Substitutions in a minibinder against PTS sugar transporter subunit IIA

The binder covered a surface of Atopobium PTS sugar transporter subunit IIA where hydrophobic side chains lay among polar loops and acidic residues. All structures were computed models, and the effects on binding were predicted from them rather than measured.

Target sequence: MTKGVTYSIITAVPGDVVSLDNVSDEVFASRALGEGVGIIPKTGTITAPVSGTVSVVQKAGHAYAISTTDGLDVLIHVGIDTVELEGKGFEPKVLVGQVVTAGDILAVVDLDTIKSAGFDPTTLIVVTNTQDFSSVKPLFDFEAMATSTIIEVIK

Starting binder sequence: MSEEEKEEMRRRILEVLERVERGGGPAEAVELMYEEKNPDVLLFLIAIVIILMRAPGRDPEEVRRNLRRFIDRLREVLR

The two are predicted to dock like this:
């Protein structure tokens, strides 16, 4: 008998969804930070992939975490190595402790700034507590629109 | 990542965990997260902060177990 509640994590940005196997960053690709996907972004508006409470807003504005009441911890990391931009091109729109609904704006990011500086703009969405769930299943090799599901979780 | 880089990363992360235990909470981890410039070390600090931010109201043993599980996973990756 299969048992469990299914949760959907939606994209944080429209774009091409790729497997973590195809992300150049070894830490993400190894799943050291959990299961997830990379998204090659078409726009710079980053939105909440889940409803919950914002637990991390990195000073450089490139990384956000949301914790849900159902126990999911979701990391949203804009670009690869982008802490090195020291905030250039990143405009956070939320604060730690803020309650958000899926689809709410987390940040506005200037993709041209990221690319011009020579950085990969691929946005990583991972479930950092993957081990707490029966299944964390990334969905990839498609173009995500706003509200597209990218990760299915079974508790 | 080179073997030297992996070893340095392991050492810095263990140092962070020791400092968090001495400082008695997540404030030390958040400060270290905001100061860290190395992108890979920063990813692990963020993961540690995420674990610690759930700590209010949680069993201290559960928090320590979650941190231990993260460290074990890290050792597998950085082997």
């Amino acid at each position: 008998m299969t048992k469990g509640v299914t949760y959907s994590i939606i994209t944080a940005v429209p774009g091409d969804v790729v497997s973590l196997d195809n992300v150049s960053d070894e830490v993400f690709a190894s799943r050291a930070l959990g299961e997830g996907v990379g998204i090659i972004p078409k726009t710079g508006t980053i939105t909440a992939p889940v409803s919950g409470t914002v637990s991390v807003v990195q000073k450089a504005g490139h990384a956000y975490a949301i914790s849900t009441t159902d126990g999911l911890d979701v990391l949203i990391h804009v670009g690869i190595d982008t802490v090195e931009l020291e905030g250039k091109g990143f405009e956070p729109k939320v604060l730690v402790g803020q309650v958000v609904t899926a689809g709410d704006i987390l940040a506005v990011v200037d993709l041209d700034t990221i690319k011009s500086a020579g950085f990969d703009p691929t946005t990583l969405i991972v479930v950092t507590n993957t081990q707490d769930f029966s299944s964390v299943k990334p969905l990839f090799d498609f173009e995500a629109m706003a509200t597209s599901t990218i990760i299915e979780v079974i508790k | 990542m080179s073997e030297e880089e992996k070893e340095e990363m392991r050492r810095r992360i263990l140092e962070v965990l020791e400092r968090v235990e001495r400082g008695g909470g997540p404030a030390e981890a958040v400060e270290l997260m905001y100061e860290e410039k190395n992108p890979d070390v920063l990813l692990f600090l963020i993961a540690i902060v995420i674990i610690l931010m759930r700590a209010p109201g949680r069993d201290p043993e559960e928090v320590r177990r979650n941190l231990r599980r993260f460290i074990d996973r890290l050792r597998e990756v950085l082997r």

The 79-residue binder laid its third helix across target Val27, Phe28, Leu33, Val56 and Val83, with further contacts from helices 2 and 4. Each mutant carried substitutions in the binder and was compared with the current lead, initially the starting design.

Pro39→Ala left predicted affinity essentially unchanged and was not kept. Early in helix 3, proline had touched target Asp81, Val83 and Glu84. Alanine reached only Asp81, suggesting that the other contacts contributed little.

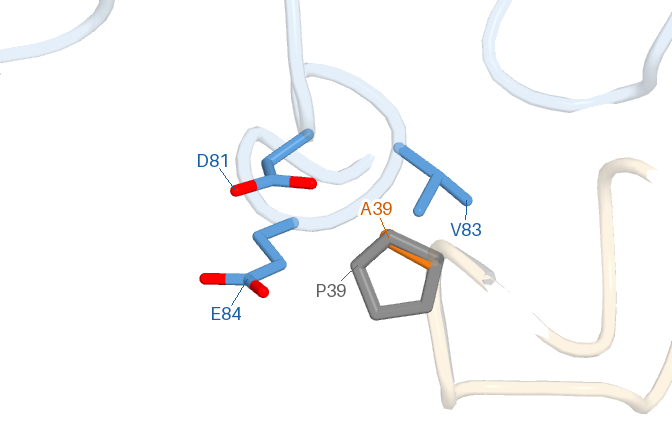
Pro39→Ala beside target Asp81, Val83 and Glu84, with the old side chain gray, the new one orange and target residues blue. In every panel, a dashed line is a polar contact in that particular model; the discussion ignores those that don't recur across predictions.

Val49→Trp + Val77→Ser ranked far lower. In helix 3, tryptophan still met target Val56 and added a hydrogen bond to the Ser55 backbone, while serine in helix 4 kept target Ala32 but lost Ser30. Binder Met33 and Tyr34 also lost contacts, perhaps displaced by the bulky ring, although neither substitution was tested alone.

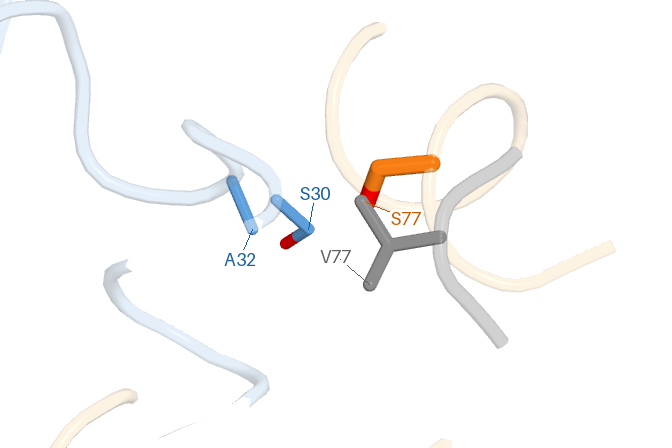
Val77→Ser beside target Ser30 and Ala32.

Glu36→Arg was expected to reduce affinity sharply. This loop glutamate had only grazed target Val83, and arginine found no stable partner. Some packing was lost elsewhere, but the local contacts did not explain so large an effect.

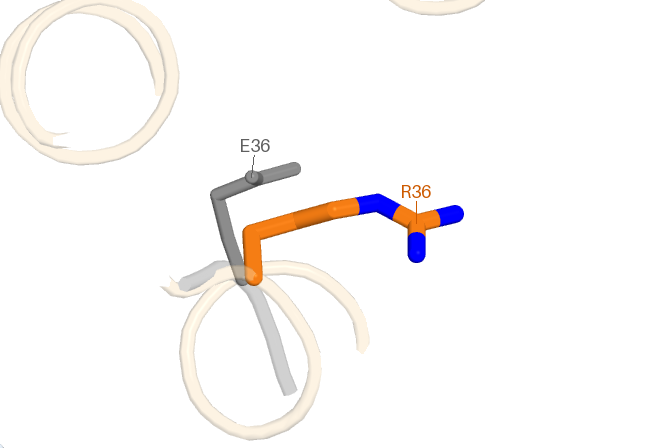
Glu36→Arg, with no target residue near enough to draw.

With Phe44→Glu, the modelled interface deteriorated greatly. The helix 3 ring had rested against target Val27 and Leu33, whereas glutamate merely brushed Val27. A carboxylate probably suited this hydrophobic patch poorly.

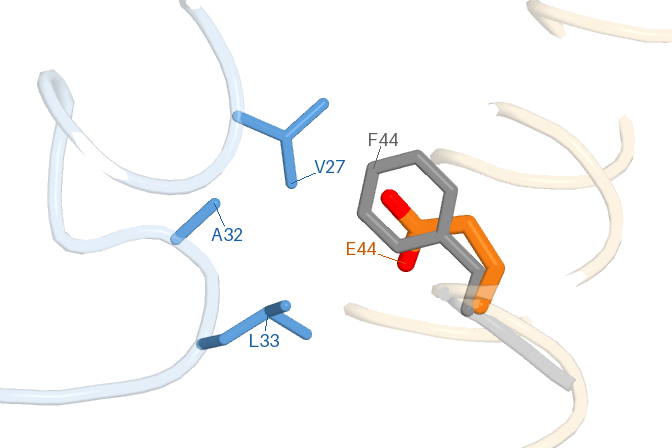
Phe44→Glu beside target Val27, Ala32 and Leu33.

Leu42→Phe + Leu43→Met was predicted to be highly damaging. Phenylalanine added target His62 and Ala63 to its contacts, while methionine exchanged target His77 for Asp25. The leucines may have fitted this stretch of helix 3 better, but the two effects could not be separated.

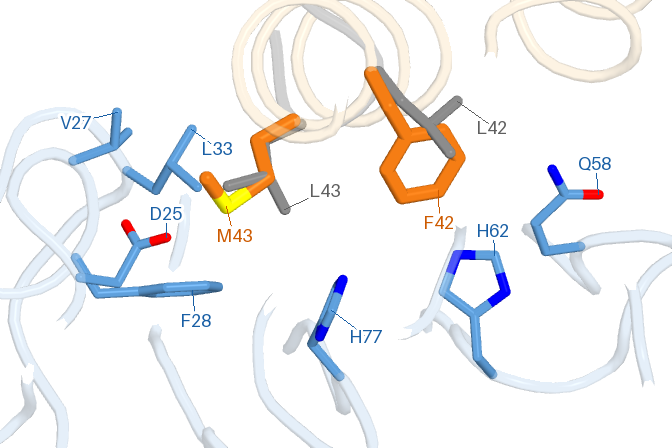
Leu42→Phe + Leu43→Met among target residues including Asp25, Phe28, His62 and His77.

Leu42→Lys increased predicted affinity and became the current lead. Leucine had lain against target Gln58 and Val83; lysine kept the Val83 contact and hydrogen-bonded to Gln58. Its hydrocarbon stem and polar tip plausibly suited this mixed site, though contacts also shifted elsewhere.

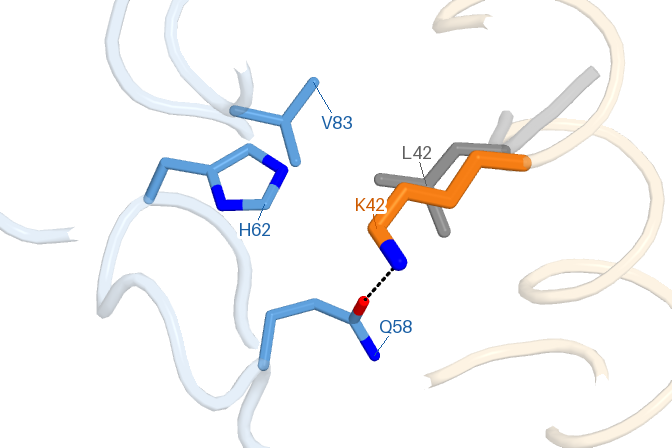
Leu42→Lys beside target Gln58, His62 and Val83.

Arg69→Phe ranked level with the current lead and was set aside. In helix 4, the ring packed against target Gln131, which arginine had scarcely reached. Losses elsewhere, including the hydrogen bond from binder Lys42, may have offset this.

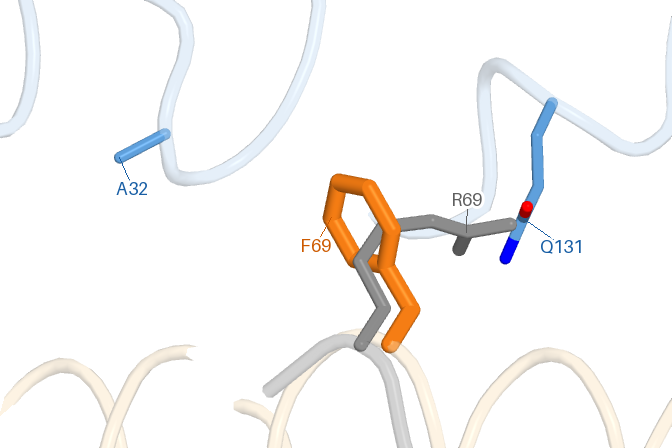
Arg69→Phe beside target Ala32 and Gln131.

Arg69→Tyr improved the modelled interface and was carried forward with Lys42. A glancing contact with target Gln131 gave way to a hydrogen bond to the Ala32 backbone. Comparison with phenylalanine suggested a role for the hydroxyl, although binder Arg58 also gained bonds to the backbone of target Thr68 and Gly71.

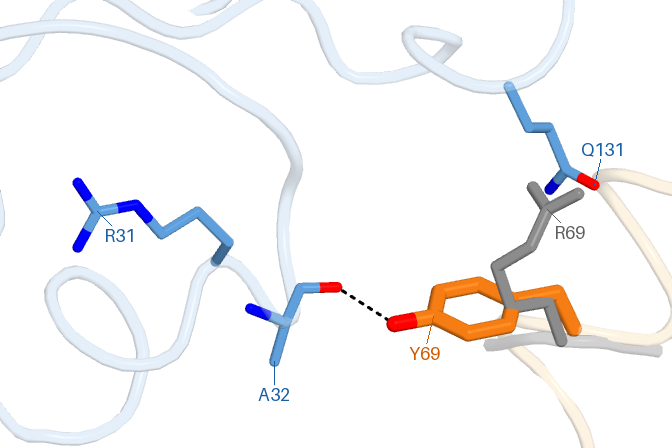
Arg69→Tyr beside target Arg31, Ala32 and Gln131.

Arg54→Lys decreased predicted affinity. Late in helix 3, arginine had formed a salt bridge with target Asp73, but lysine settled against Ser67, and binder Arg58 lost its bonds to the target backbone. Positive charge alone apparently could not preserve this arrangement.

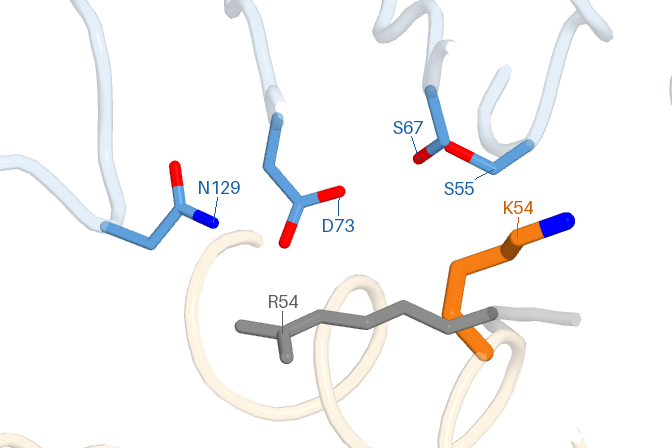
Arg54→Lys beside target Ser55, Ser67, Asp73 and Asn129.

Arg54→Leu ranked much lower. Leucine likewise touched target Ser67 instead of Asp73, and binder Arg58 again lost its backbone partners. A nonpolar side chain presumably offered the nearby carboxylate even less than lysine had.

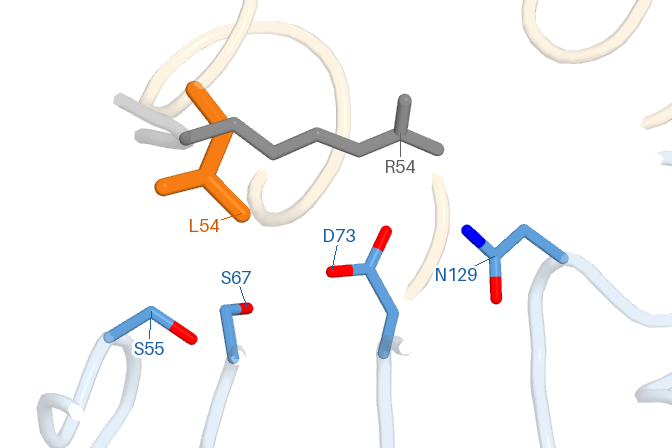
Arg54→Leu beside target Ser55, Ser67, Asp73 and Asn129.

Arg54→His + Arg58→Glu was predicted to be severely damaging. The mutant could not be placed reliably on the target, so its contacts were unknown. Both arginines had formed salt bridges with target Asp73, and removing them while introducing an acid may have turned attraction into repulsion.

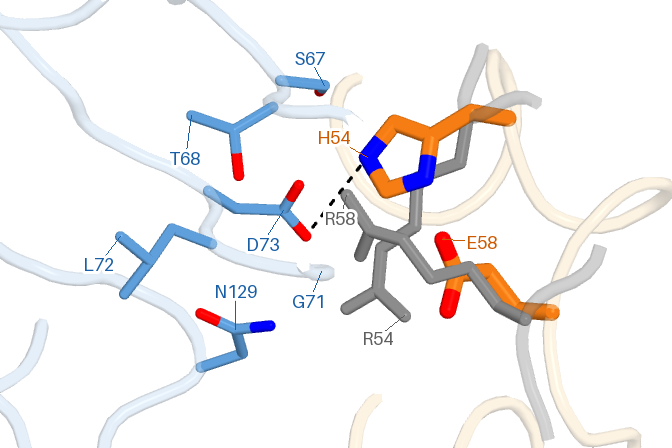
Arg54→His + Arg58→Glu with target residues including Thr68, Gly71, Leu72 and Asp73.

After Tyr34→Leu, predicted affinity decreased steeply. From helix 2, tyrosine had hydrogen-bonded to the backbone of target Val57 and leaned on Gln58 and Lys59. Leucine made no lasting contact, probably for lack of the ring's reach.

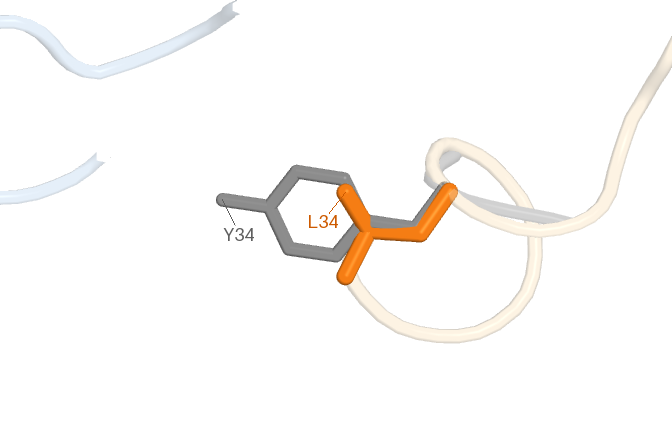
Tyr34→Leu, with the old binder laid onto the new pose and no target residue near enough to draw.

Glu62→Arg made the modelled interface deteriorate markedly. The helix 4 glutamate had formed a salt bridge with target Lys155 despite lying close to Asp132. Arginine hardly touched Asp132, so reversing the charge seemingly sacrificed a useful pairing without creating another.

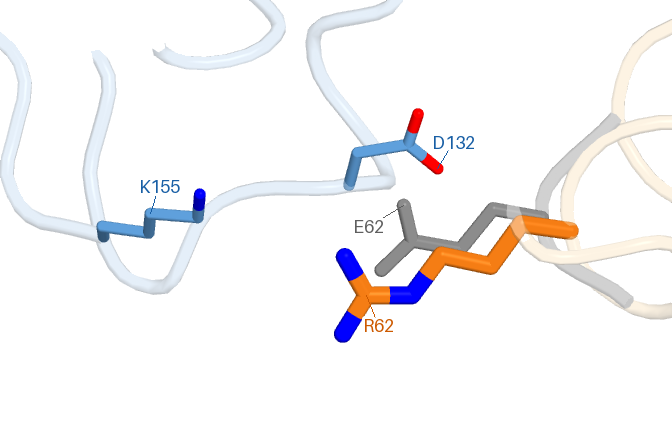
Glu62→Arg beside target Asp132 and Lys155.

Phe44→Pro ranked far lower, and no trustworthy binding geometry emerged. Proline removed the ring that had covered target Val27, Ala32 and Leu33 and, lacking a backbone hydrogen-bond donor, may also have distorted helix 3.

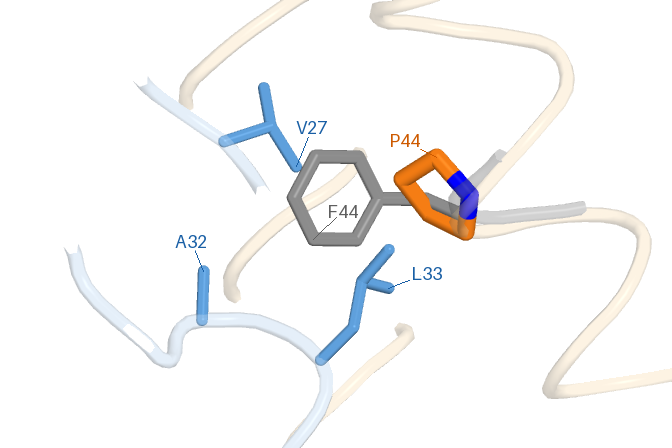
Phe44→Pro laid onto the earlier design's pose, beside target Val27, Ala32 and Leu33.

Tyr69→Leu was predicted to be tolerated, without displacing the current lead. Leucine lost the bond to the target Ala32 backbone and only skimmed Gln131. Binder Arg73 bonded to that backbone instead, possibly compensating.

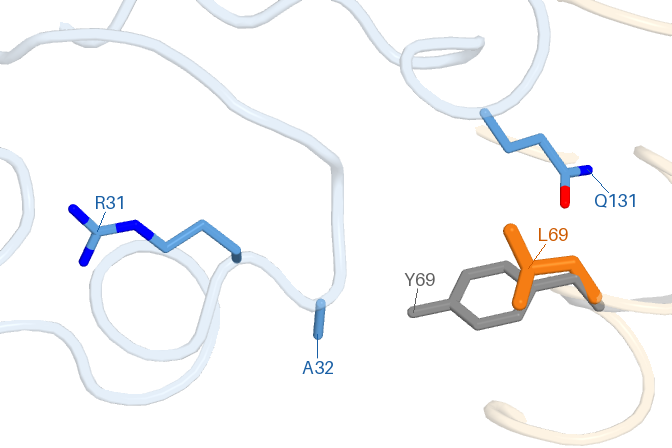
Tyr69→Leu beside target Arg31, Ala32 and Gln131.

Lys42→Leu + Arg54→Ser was expected to enhance affinity and became the current lead. The restored leucine packed against target Gln58 and Val83, giving up lysine's hydrogen bond. Serine replaced the salt bridge to target Asp73 with a hydrogen bond and, unlike lysine or leucine at position 54, left the contacts of binder Arg58 intact. A small polar residue may therefore have fitted well here, but neither substitution could be credited alone.

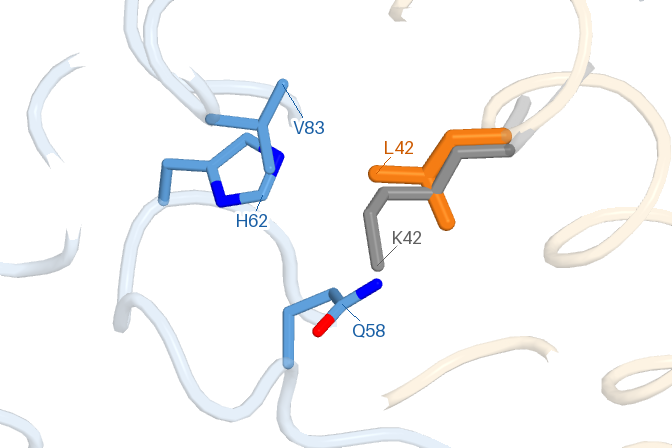
Lys42→Leu beside target Gln58, His62 and Val83.

Arg58→Gly greatly reduced predicted affinity. This loop arginine had paired with target Asp73 and hydrogen-bonded to the backbone of Thr68, Gly71 and Leu72. Glycine kept none of these contacts, consistent with the loss of an anchor.

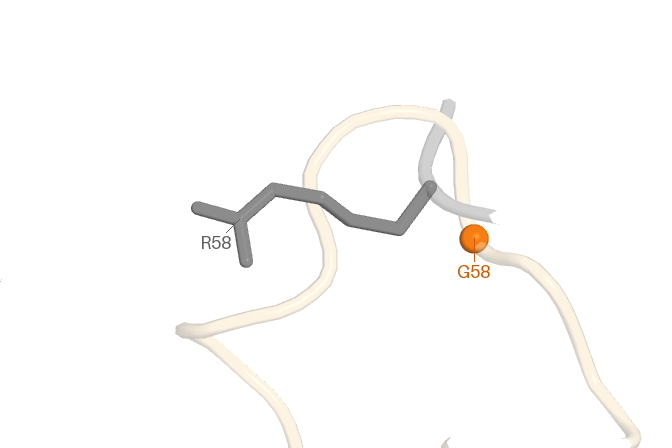
Arg58→Gly, with the old binder laid onto the new pose and no target residue near enough to draw.

Pro39→Asn ranked about the same and was not adopted. Asparagine hydrogen-bonded to target Asp25 and Asp81 but gave up packing against Val83 and Glu84, apparently an even exchange.

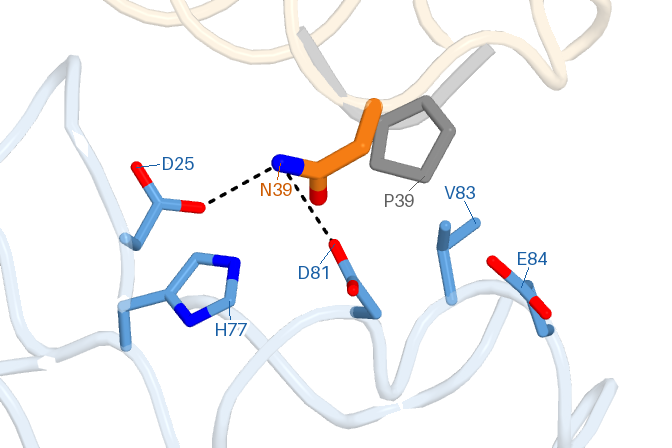
Pro39→Asn among target residues including Asp25, Asp81, Val83 and Glu84.

The best design carried Arg54→Ser + Arg69→Tyr, with position 42 back at leucine. It ranked far higher than the starting design, and its interface was modelled with confidence.

Final binder sequence: MSEEEKEEMRRRILEVLERVERGGGPAEAVELMYEEKNPDVLLFLIAIVIILMSAPGRDPEEVRRNLRYFIDRLREVLR

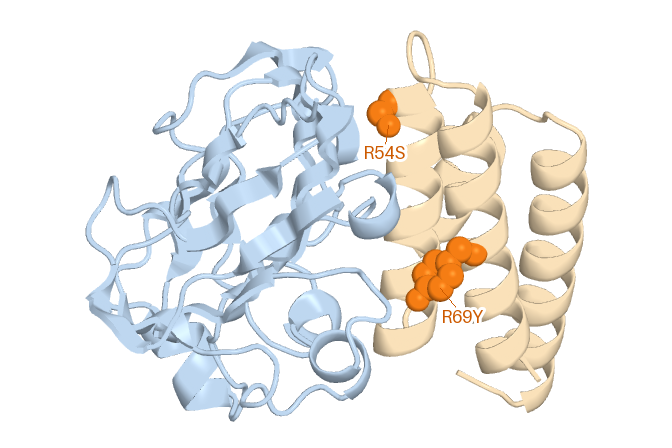
The final complex, with the target pale blue, the binder pale orange and the side chains of Arg54→Ser + Arg69→Tyr as orange spheres.

Overall, the predictions favored a hydrophobic center, with binder Leu43 and Phe44 over target Val27 and Leu33, held between more polar contacts. These came from binder Tyr34 near target Lys59, binder Arg58 at target Asp73 and the adjoining backbone, and binder Glu62 opposite target Lys155. Binder position 54 did best with serine or arginine, which engaged target Asp73 without disturbing binder Arg58. Position 69 favored tyrosine, with leucine comparable, position 42 accepted leucine or lysine, and position 39 tolerated alanine and asparagine. The predictions disfavored glutamate or proline at 44, leucine at 34, lysine or leucine at 54, removal of the arginine at 58, and charge reversal at 36 or 62. Larger aromatics at 42 and 49 also appeared unfavorable, although each was tested only alongside another substitution.